# Antibody Fv variants against a DUF211 domain-containing protein

Target, a DUF211 domain-containing protein from the TACK group: MSSRKPSIKRILLDVLKPREIPTIEISKKICEIDGISNVTVVVTEVDARTETLKVTIRGEDICYEKVASTLQEGGCVVRSVDEVEVGMQ

Starting Fv: VH: EVQLVQSGAEVKKPGSSVKVSCKASGGTFSNYRFSWVRQAPGQGLEWMGVIYPGLGSTNYAQKFQGRVTITADESTSTAYMELSSLRSEDTAVYYCARDPYLASEDDTVYWGQGTLVTVSS VL: NFMLTQPHSVSESPGKTVTISCTRSSGNIEDRYVQWYQQRPGSAPTTVIYDNSERASGVPDRFSGSIDSSSNSASLTISGLKTEDEADYYCQSHGTWNNPNVFGGGTKLTVL

The predicted pose of the binder on its target:
Amino acid sequence: MSSRKPSIKRILLDVLKPREIPTIEISKKICEIDGISNVTVVVTEVDARTETLKVTIRGEDICYEKVASTLQEGGCVVRSVDEVEVGMQ
Amino acid sequence: EVQLVQSGAEVKKPGSSVKVSCKASGGTFSNYRFSWVRQAPGQGLEWMGVIYPGLGSTNYAQKFQGRVTITADESTSTAYMELSSLRSEDTAVYYCARDPYLASEDDTVYWGQGTLVTVSS
Amino acid sequence: NFMLTQPHSVSESPGKTVTISCTRSSGNIEDRYVQWYQQRPGSAPTTVIYDNSERASGVPDRFSGSIDSSSNSASLTISGLKTEDEADYYCQSHGTWNNPNVFGGGTKLTVL
């Protein structure tokens, strides 16, 4: 390792999703972002128009801003960042 | 009462642009999303794109990418659709539609009355 | 990308029942909600069914929506047909992220 810098290895998001957007499609869209290797989504609450999700994203050097903007293009709201795992590259 | 009132009919020349407005009343504007849908004479409904005013994000149908711009003004509760480089096949009635995507109180999609845009020389 | 295919037209007599189909070409119909819109001549569309089977406010009980996973289709059923039901009917569902909204081609209902 010629240099050491912190990178986000895992992040857990609390996300409010429009009901008509499929969970599988959101998962695939996030997983297509550079640096992301795995996305796990758990639906924790279902309302008439929305679903509340816990979204676990794993990878190397995860860019939170790109994840958030991708979700917003689908009409999703990131309510909180609940967990972050940072490691040295 | 929920009401979507669109701007009036327009006659446009090929190559020009048109901007249609859609003023929404009832509810909190930023809690909804607004779609634009058009209907050519004798044809079906064609989705053009959507805006999420509370998020400031848009999503456009592939066919219209590069020609359509959808915006919103929260202070006037108005959504806009602008279509550029108009051609005769863009002659249609343009509708705005509001749907609940985060709200749970009103499940109905509401439609504006439509705006006829005629593209002719 | 996917298509929603509807019959171009259907007709039936007053008091009878008609079913309008909406078949999804790819992806599973049950994975995404289907809406149904009614459009009378010269008017804007109005919602009759949302979320597969829920009636919009003010829509009579004689309108119903359903999903059939085996045929990958949705159906709008109108019983006790009335002459005011004569209209165009469109199904709508959600597709991919890059093409999120798709309408069926529409079905003209004639009440004879």
């Amino acid at each position: 390792m010629s240099s050491r810098k912190p990178s986000i290895k895992r992040i857990l998001l609390d996300v409010l999703k429009p009901r008509e957007i499929p969970t599988i499609e959101i998962s695939k869209k996030i997983c297509e972002i550079d640096g992301i290797s795995n996305v796990t989504v758990v639906v924790t609450e279902v309302d008439a128009r929305t679903e509340t999700l816990k979204v676990t994203i794993r990878g190397e050097d995860i860019c939170y801003e790109k994840v958030a903007s991708t979700l917003q293009e689908g009409g999703c709201v990131v309510r909180s960042v609940d967990e972050v795992e940072v490691g040295m590259q | 009462e929920v009401q979507l009132v669109q701007s009036g009919a327009e006659v446009k020349k090929p190559g020009s642009s048109v901007k249609v407005s859609c003023k929404a009343s009832g509810g909190t504007f930023s809690n909804y999303r607004f779609s634009w849908v058009r209907q050519a004479p004798g044809q079906g409904l064609e989705w053009m794109g959507v805006i999420y005013p509370g998020l400031g994000s848009t999503n456009y149908a592939q066919k219209f990418q590069g020609r359509v711009t959808i915006t919103a003004d929260e202070s006037t509760s108005t959504a806009y659709m602008e279509l550029s480089s108009l051609r005769s096949e863009d002659t249609a009635v343009y509708y705005c539609a509001r749907d609940p995507y985060l709200a749970s109180e009103d499940d109905t999609v509401y439609w504006g009355q439509g705006t006829l845009v005629t593209v002719s020389s | 990308n996917f298509m929603l295919t509807q019959p171009h037209s259907v007709s039936e007599s007053p008091g009878k029942t008609v079913t309008i189909s909406c078949t999804r070409s790819s992806g599973n119909i049950e994975d995404r909600y289907v809406q149904w819109y009614q459009q009378r001549p010269g008017s804007a569309p109005t919602t009759v069914i949302y979320d597969n089977s829920e009636r919009a406010s003010g829509v009579p009980d004689r309108f119903s929506g359903s999903i059939d996973s085996s045929s990958n289709s949705a159906s709008l059923t109108i019983s006790g047909l009335k002459t005011e039901d004569e209209a165009d009917y469109y199904c709508q569902s959600h597709g991919t992220w890059n093409n999120p909204n798709v309408f069926g081609g529409g079905t003209k209902l004639t009440v004879l």

The site spans target helices (E25, I26, K29, T70, Q72 to G74), strands (L16 to P18, T50, V77) and loops (R19 to P22, A48, R49, G75, C76). Binder residues are labelled heavy or light, and unlabelled residues belong to the target. Numbering is sequential along each chain.

All structures and binding outcomes here are computed predictions, not measurements. Each round mutates the baseline, meaning the best design so far.

## 1. Heavy L55Y and light H94K

Heavy L55 in CDR-H2 rests against target Q72 and G75, and light H94 in CDR-L3 against E20. Relative to the starting design, the predicted outcome of mutating both is a large loss. The variant has no reliable pose, so neither mutation can be singled out.

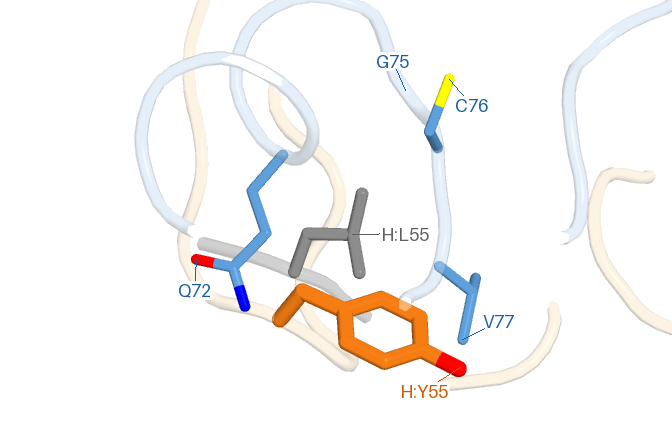
Heavy L55Y, with the old side chain gray, the new one orange and target Q72, G75, C76 and V77 blue. Here and below, any dashes link polar atoms that lie close in one sampled model; the discussion ignores those that don't recur across predictions.

## 2. Heavy D107F and light H94Y

Heavy D107 in CDR-H3 holds target R49 through a salt bridge, packing and a backbone hydrogen bond, while light H94 contacts E20. The variant is predicted to bind more favorably than the starting design and becomes the baseline.

Heavy F107 lies against A48 and R49, light Y94 keeps the E20 contact, and heavy L102 loses T50. Aromatic packing may compensate for the missing salt bridge, although either mutation could supply the gain.

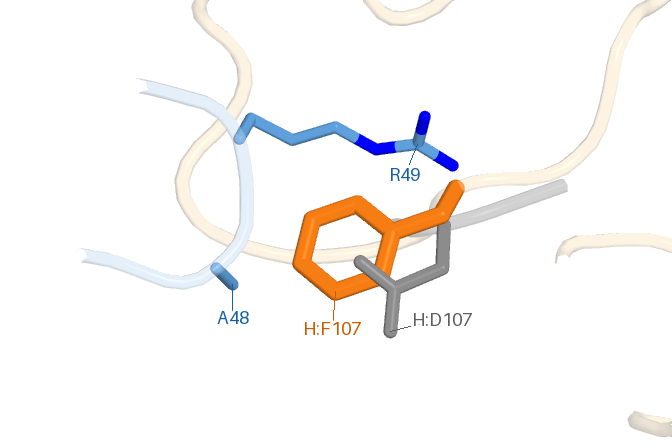
Heavy D107F beside target A48 and R49.

## 3. Light W97F and light N98L

In CDR-L3, light W97 sits among target I21, E25, I26, K29, T70, L71, E73 and G74, with a backbone hydrogen bond to E25. Light N98 grazes K29. With both mutated, the Fv is predicted to bind far less tightly than the baseline. Its placement is uncertain, but phenylalanine may be too small for this pocket.

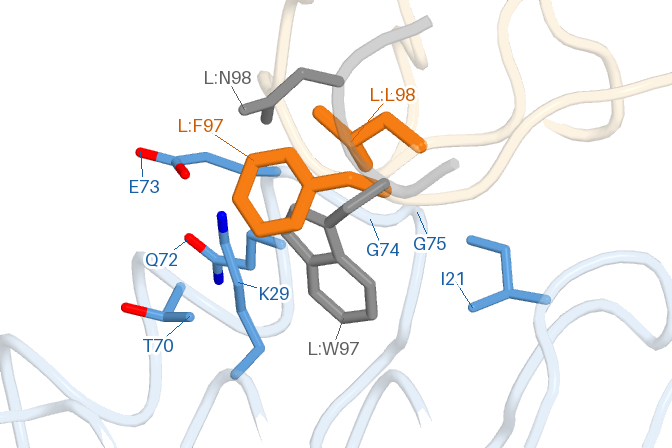
Light W97F and N98L overlaid on the earlier pose, near target I21, K29, T70 and Q72 to G75.

## 4. Heavy L102Y and light R32H

Heavy L102 in CDR-H3 touches target L16. Light R32 in CDR-L1 lies along E20 and P22 and hydrogen-bonds to the E20 backbone. The computed result is a large loss against the baseline, and no dependable pose emerges. Tyrosine might crowd the leucine's site, or histidine might lack arginine's reach.

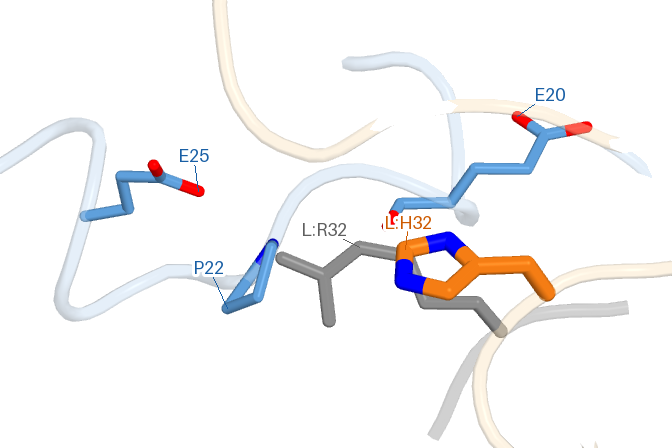
Light R32H beside target E20, P22 and E25.

## 5. Heavy Y101L and light R32Y

Heavy Y101 in CDR-H3 contacts target P18 and G75 and hydrogen-bonds to the G75 backbone, while light R32 engages E20 and P22. The modelled variant binds much less favorably than the baseline. Its contacts are unresolved, though a leucine side chain cannot donate a hydrogen bond as tyrosine does.

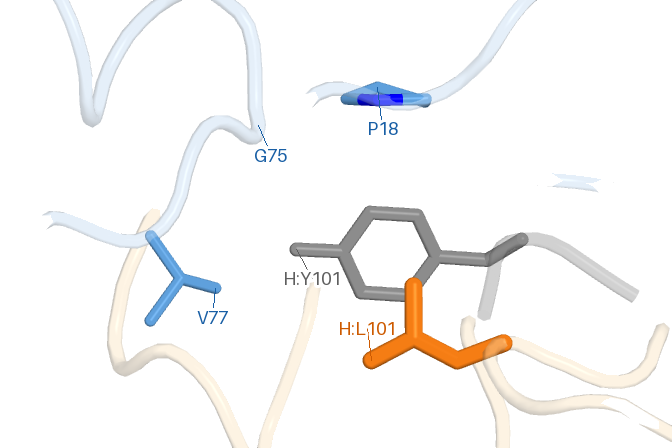
Heavy Y101L overlaid on the earlier pose, near target P18, G75 and V77.

## 6. Heavy F107N and light R32Y

Heavy F107 covers target A48 and R49, and light R32 meets E20 and P22. With these mutations, the Fv is expected to bind more tightly, and both enter the baseline.

Heavy N107 packs against R49 and hydrogen-bonds to it, plausibly suiting arginine better than a nonpolar ring does. Light Y32 rests on E20, light G95 gains a backbone-to-backbone hydrogen bond with E20, and light W97 loses L71. The credit cannot be divided, but tolerance of light R32Y here suggests that heavy Y101L drives the loss in round 5.

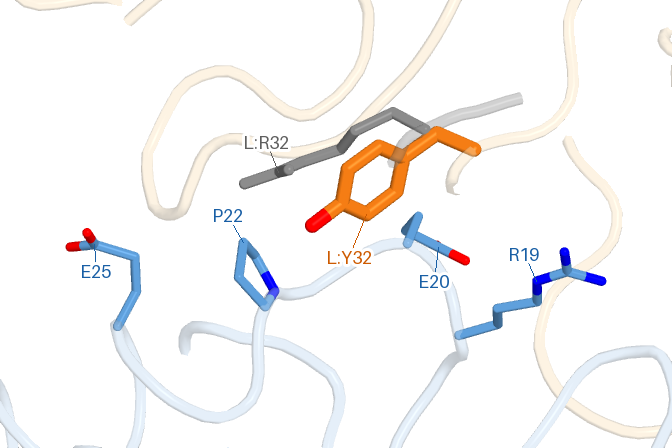
Light R32Y beside target R19, E20, P22 and E25.

## 7. Heavy Y101N and light W97T

Heavy Y101 spans target P18 and G75, while light W97 nestles among I21, I26, K29, T70, E73 and G74. Against the new baseline, the predicted outcome is a large loss. No pose is trustworthy, perhaps because small polar side chains replace so much aromatic surface.

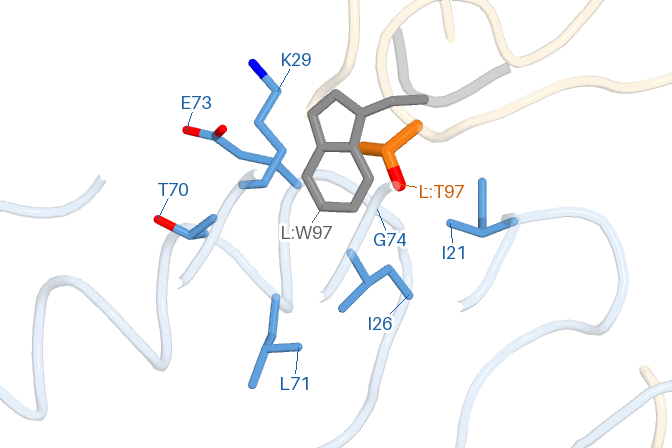
Light W97T overlaid on the earlier pose, near target I21, I26, K29, T70, L71, E73 and G74.

## 8. Heavy Y52L and light W97T

Heavy Y52 in CDR-H2 lies over target G75, and light W97 occupies its largely helical pocket. In the modelled complex, this variant binds far less favorably than the baseline and lacks a settled position. Light W97T is a suspect shared with round 7, but neither round isolates it.

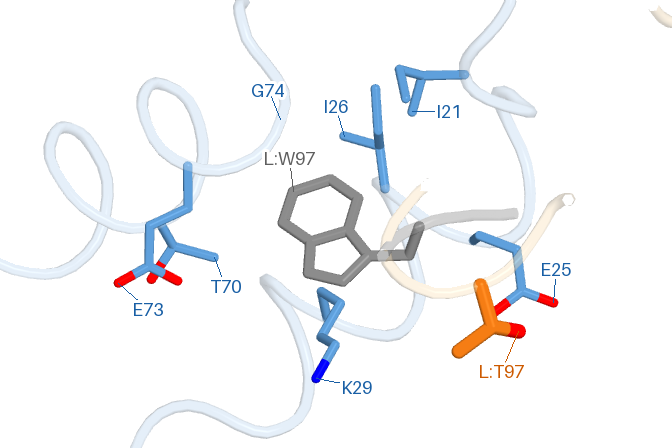
Light W97T overlaid on the earlier pose, near target I21, E25, I26, K29, T70, E73 and G74.

## 9. Heavy R33H and heavy T58H

Heavy R33 in CDR-H1 packs against target E20 and forms a salt bridge with it, whereas heavy T58 in CDR-H2 only brushes E73. With two histidines, the Fv is predicted to bind much less tightly than the baseline. The geometry is uncertain, but a shorter, mostly neutral histidine would probably forfeit the salt bridge.

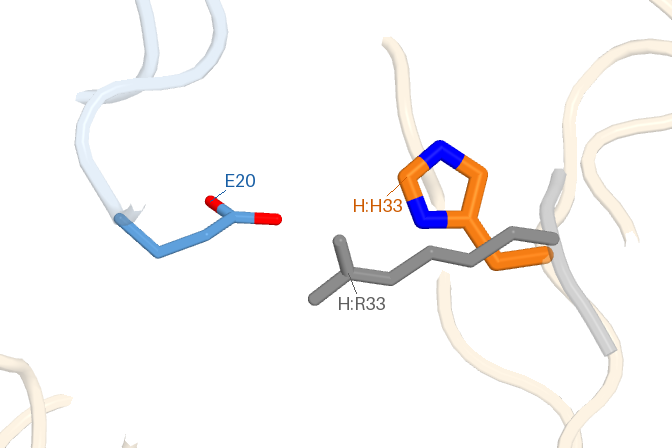
Heavy R33H overlaid on the earlier pose, near target E20.

## 10. Heavy Y52H and light G95H

Heavy Y52 contacts target G75, and light G95 in CDR-L3 pairs its backbone with that of E20. The modelled outcome is a large loss relative to the baseline, with no credible pose. Adding a side chain to the glycine could disturb that pairing, and the smaller ring at heavy 52 may also contribute.

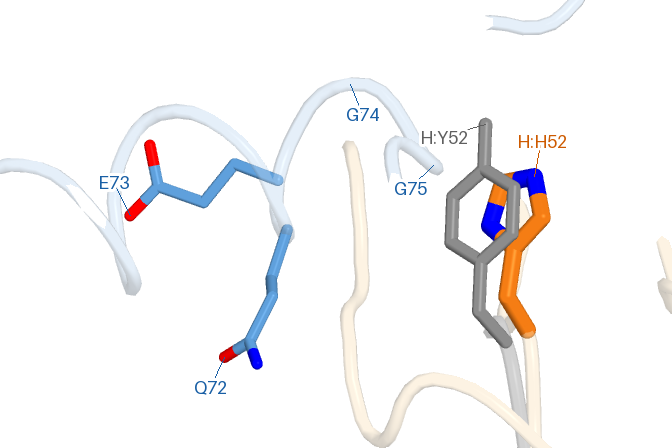
Heavy Y52H overlaid on the earlier pose, near target Q72 to G75.

## 11. Heavy Y52I and heavy S104D

Heavy Y52 covers target G75, while heavy S104 in CDR-H3 has no persistent contact. The computed complex is far less favorable than the baseline and poorly defined. Branched isoleucine may fit against glycine less well than a flat ring, though the added charge could also matter.

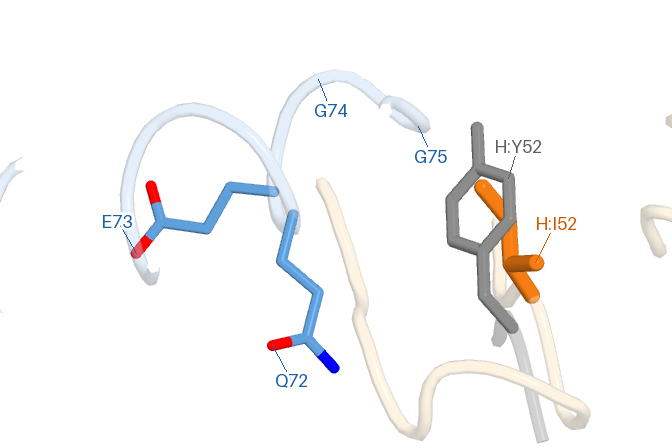
Heavy Y52I beside target Q72 to G75.

## 12. Heavy L102Y and light Y32M

Heavy L102 now touches target L16, P18 and T50, and light Y32 leans on E20. With this pair of mutations, binding is expected to be much weaker than in the baseline. The Fv cannot be placed reliably. Together with round 4, this hints that tyrosine fits poorly at heavy 102, although both rounds also alter light 32.

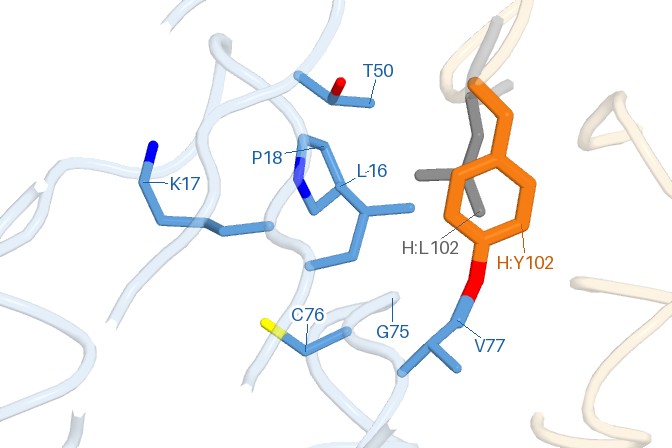
Heavy L102Y beside target L16 to P18, T50 and G75 to V77.

## 13. Heavy G54L and light Y94H

Heavy G54 in CDR-H2 makes no lasting contact, and light Y94, which returns to histidine, touches target E20. The predicted outcome is a gain, and the variant becomes the baseline.

Heavy L54 just reaches V77, and light H94 retains the E20 contact. A little extra hydrophobic coverage may help, but these contacts do not clearly explain the improvement.

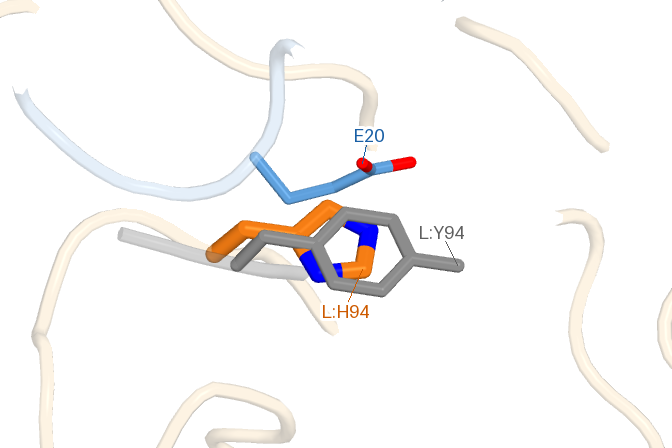
Light Y94H beside target E20.

## 14. Heavy S57N and light W97F

Heavy S57 in CDR-H2 touches target Q72 and hydrogen-bonds to its backbone. Light W97 contacts I21, E25, I26, K29, T70, E73 and G74. The variant is predicted to bind far less favorably than the baseline.

Heavy N57 keeps the hydrogen bond without the packing, and light F97 misses E25 and E73. Heavy Y52 loses G74, heavy L55 loses G75 and light Y32 loses E20, although light D51 gains a salt bridge to R19. An underfilled pocket would be consistent with rounds 3, 7 and 8.

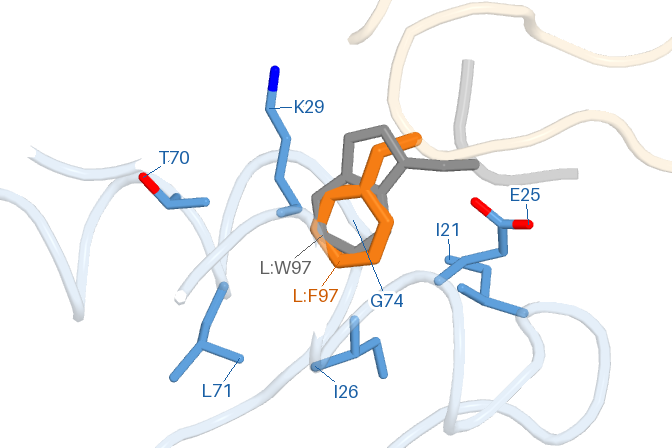
Light W97F among target I21, E25, I26, K29, T70, L71 and G74.

## 15. Heavy N107R and light D51F

Both positions hold target R49, heavy N107 by a hydrogen bond and packing, and light D51 in CDR-L2 by a salt bridge. With these mutations, the Fv is predicted to bind less tightly than the baseline.

The pose shifts. Heavy R107 makes a backbone hydrogen bond to R49, and light F51 meets R19 and E20. Heavy D99 gains a salt bridge to R49, light D31 a contact with I24, and light Y32 a hydrogen bond to E25. These apparently fail to offset the separation of heavy Y101 from G75 and heavy L102 from P18.

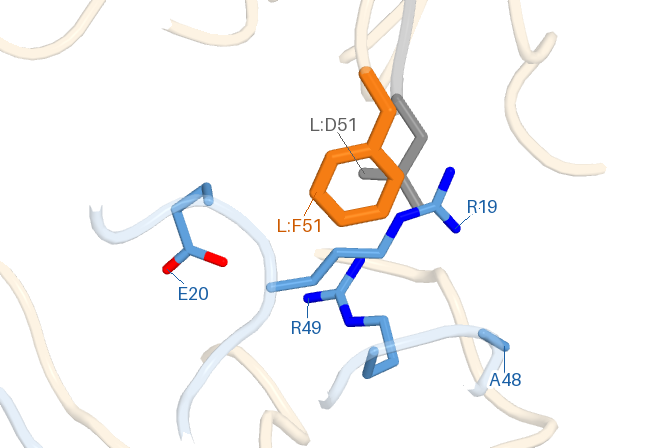
Light D51F near target R19, E20, A48 and R49, with the old binder overlaid on the new pose.

## 16. Heavy Y101F and light D31F

Heavy Y101 contacts target P18 and G75 and hydrogen-bonds to the latter's backbone, while light D31 in CDR-L1 skims R19. Compared with the baseline, the computed outcome is a large loss.

Heavy F101 retains only the G75 packing, and light F31 grazes P22. Heavy N59 loses its hydrogen bond to the E73 backbone, heavy L102 loses P18 and light Y32 loses E20. The tyrosine hydroxyl may help seat the interface, though an effect of light D31F cannot be excluded.

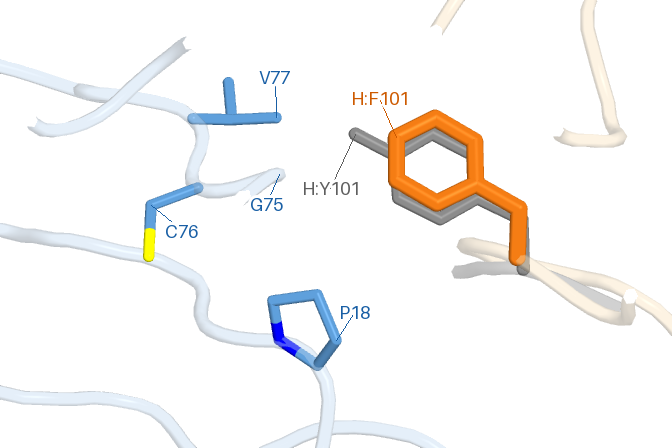
Heavy Y101F beside target P18, G75, C76 and V77.

## 17. Heavy R33Y and light Y33F

Heavy R33 lies against target E20. Light Y33 in CDR-L1 flanks R49 and hydrogen-bonds to the A48 backbone. The modelled variant binds much less favorably than the baseline, and its pose is unresolved. Removing either the positive charge near E20 or the hydroxyl near A48 could be responsible.

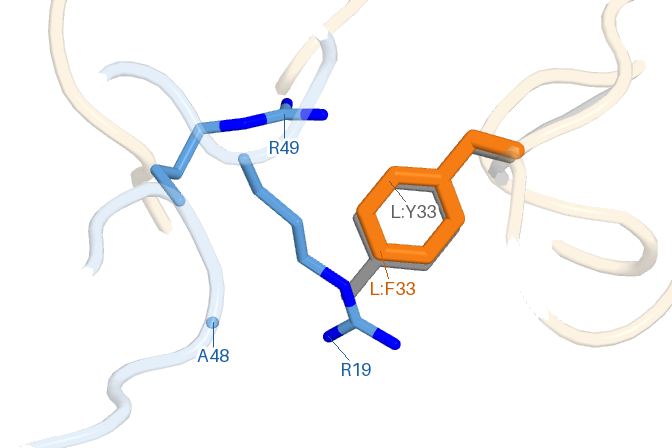
Light Y33F overlaid on the earlier pose, near target R19, A48 and R49.

## 18. Heavy L54K and light Y32G

Heavy L54 has a glancing contact with target V77, and light Y32 rests on E20. With both replaced, the Fv is expected to bind far less tightly than the baseline.

Heavy K54 packs against V77, but light G32 makes no stable contact. Light Y33 releases A48 and R49, and heavy N107 loses its hydrogen bond to R49. New contacts from light D51 to R19, light T96 to E25 and light W97 to L71 seem insufficient compensation. The ring of light Y32 may help position its neighbor.

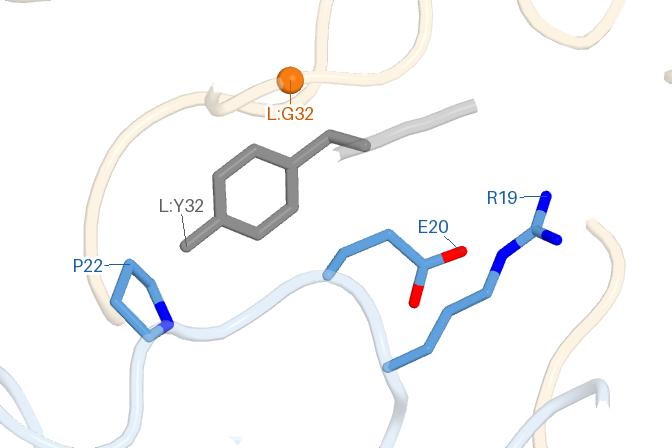
Light Y32G beside target R19, E20 and P22.

## The best design and what the target favors

The best design is the baseline from round 13: VH: EVQLVQSGAEVKKPGSSVKVSCKASGGTFSNYRFSWVRQAPGQGLEWMGVIYPLLGSTNYAQKFQGRVTITADESTSTAYMELSSLRSEDTAVYYCARDPYLASEDNTVYWGQGTLVTVSS VL: NFMLTQPHSVSESPGKTVTISCTRSSGNIEDYYVQWYQQRPGSAPTTVIYDNSERASGVPDRFSGSIDSSSNSASLTISGLKTEDEADYYCQSHGTWNNPNVFGGGTKLTVL

It differs from the start by heavy G54L, heavy D107N and light R32Y. Its predicted binding is far better than the start's, and its interface is modelled with confidence.

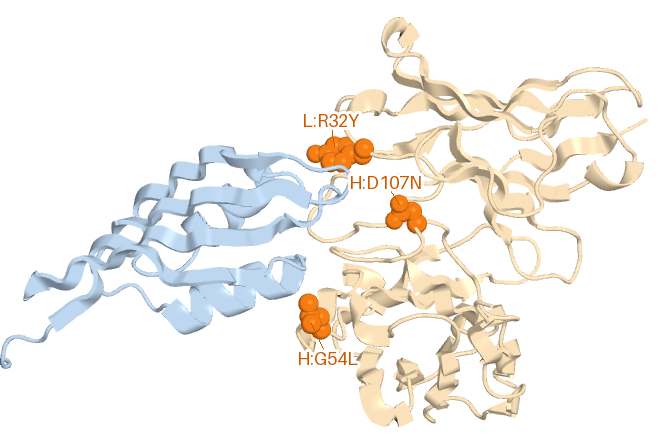
The final complex, with the target pale blue, the binder pale orange and side chains that differ from the start as orange spheres.

Because mutations come in pairs, preferences at single positions are inferences. The predictions most consistently favor tryptophan at light 97, filling the pocket around target I21, I26 and T70, and tyrosine at heavy 101, combining P18 packing with a hydrogen bond to G75. Nearby, they favor the flat ring of heavy Y52 over G74 and G75, and leucines at heavy 55 and 102. Polar heavy S57 and N59 meet the backbone of Q72 and E73.

Two charged target residues organize the rest. Around E20, the favored arrangement is basic heavy R33, the rings of light Y32 and H94, and the backbone of light G95. Around R49, it is acidic light D51, hydrogen-bonding heavy N107, and packing from light Y33 and heavy P100.

The predictions argue against shrinking the aromatic anchors, removing hydrogen-bonding tyrosine hydroxyls, enlarging heavy L102 or light G95, and removing the complementary charges beside E20 and R49. New contacts elsewhere do not appear to repay the loss of these central ones.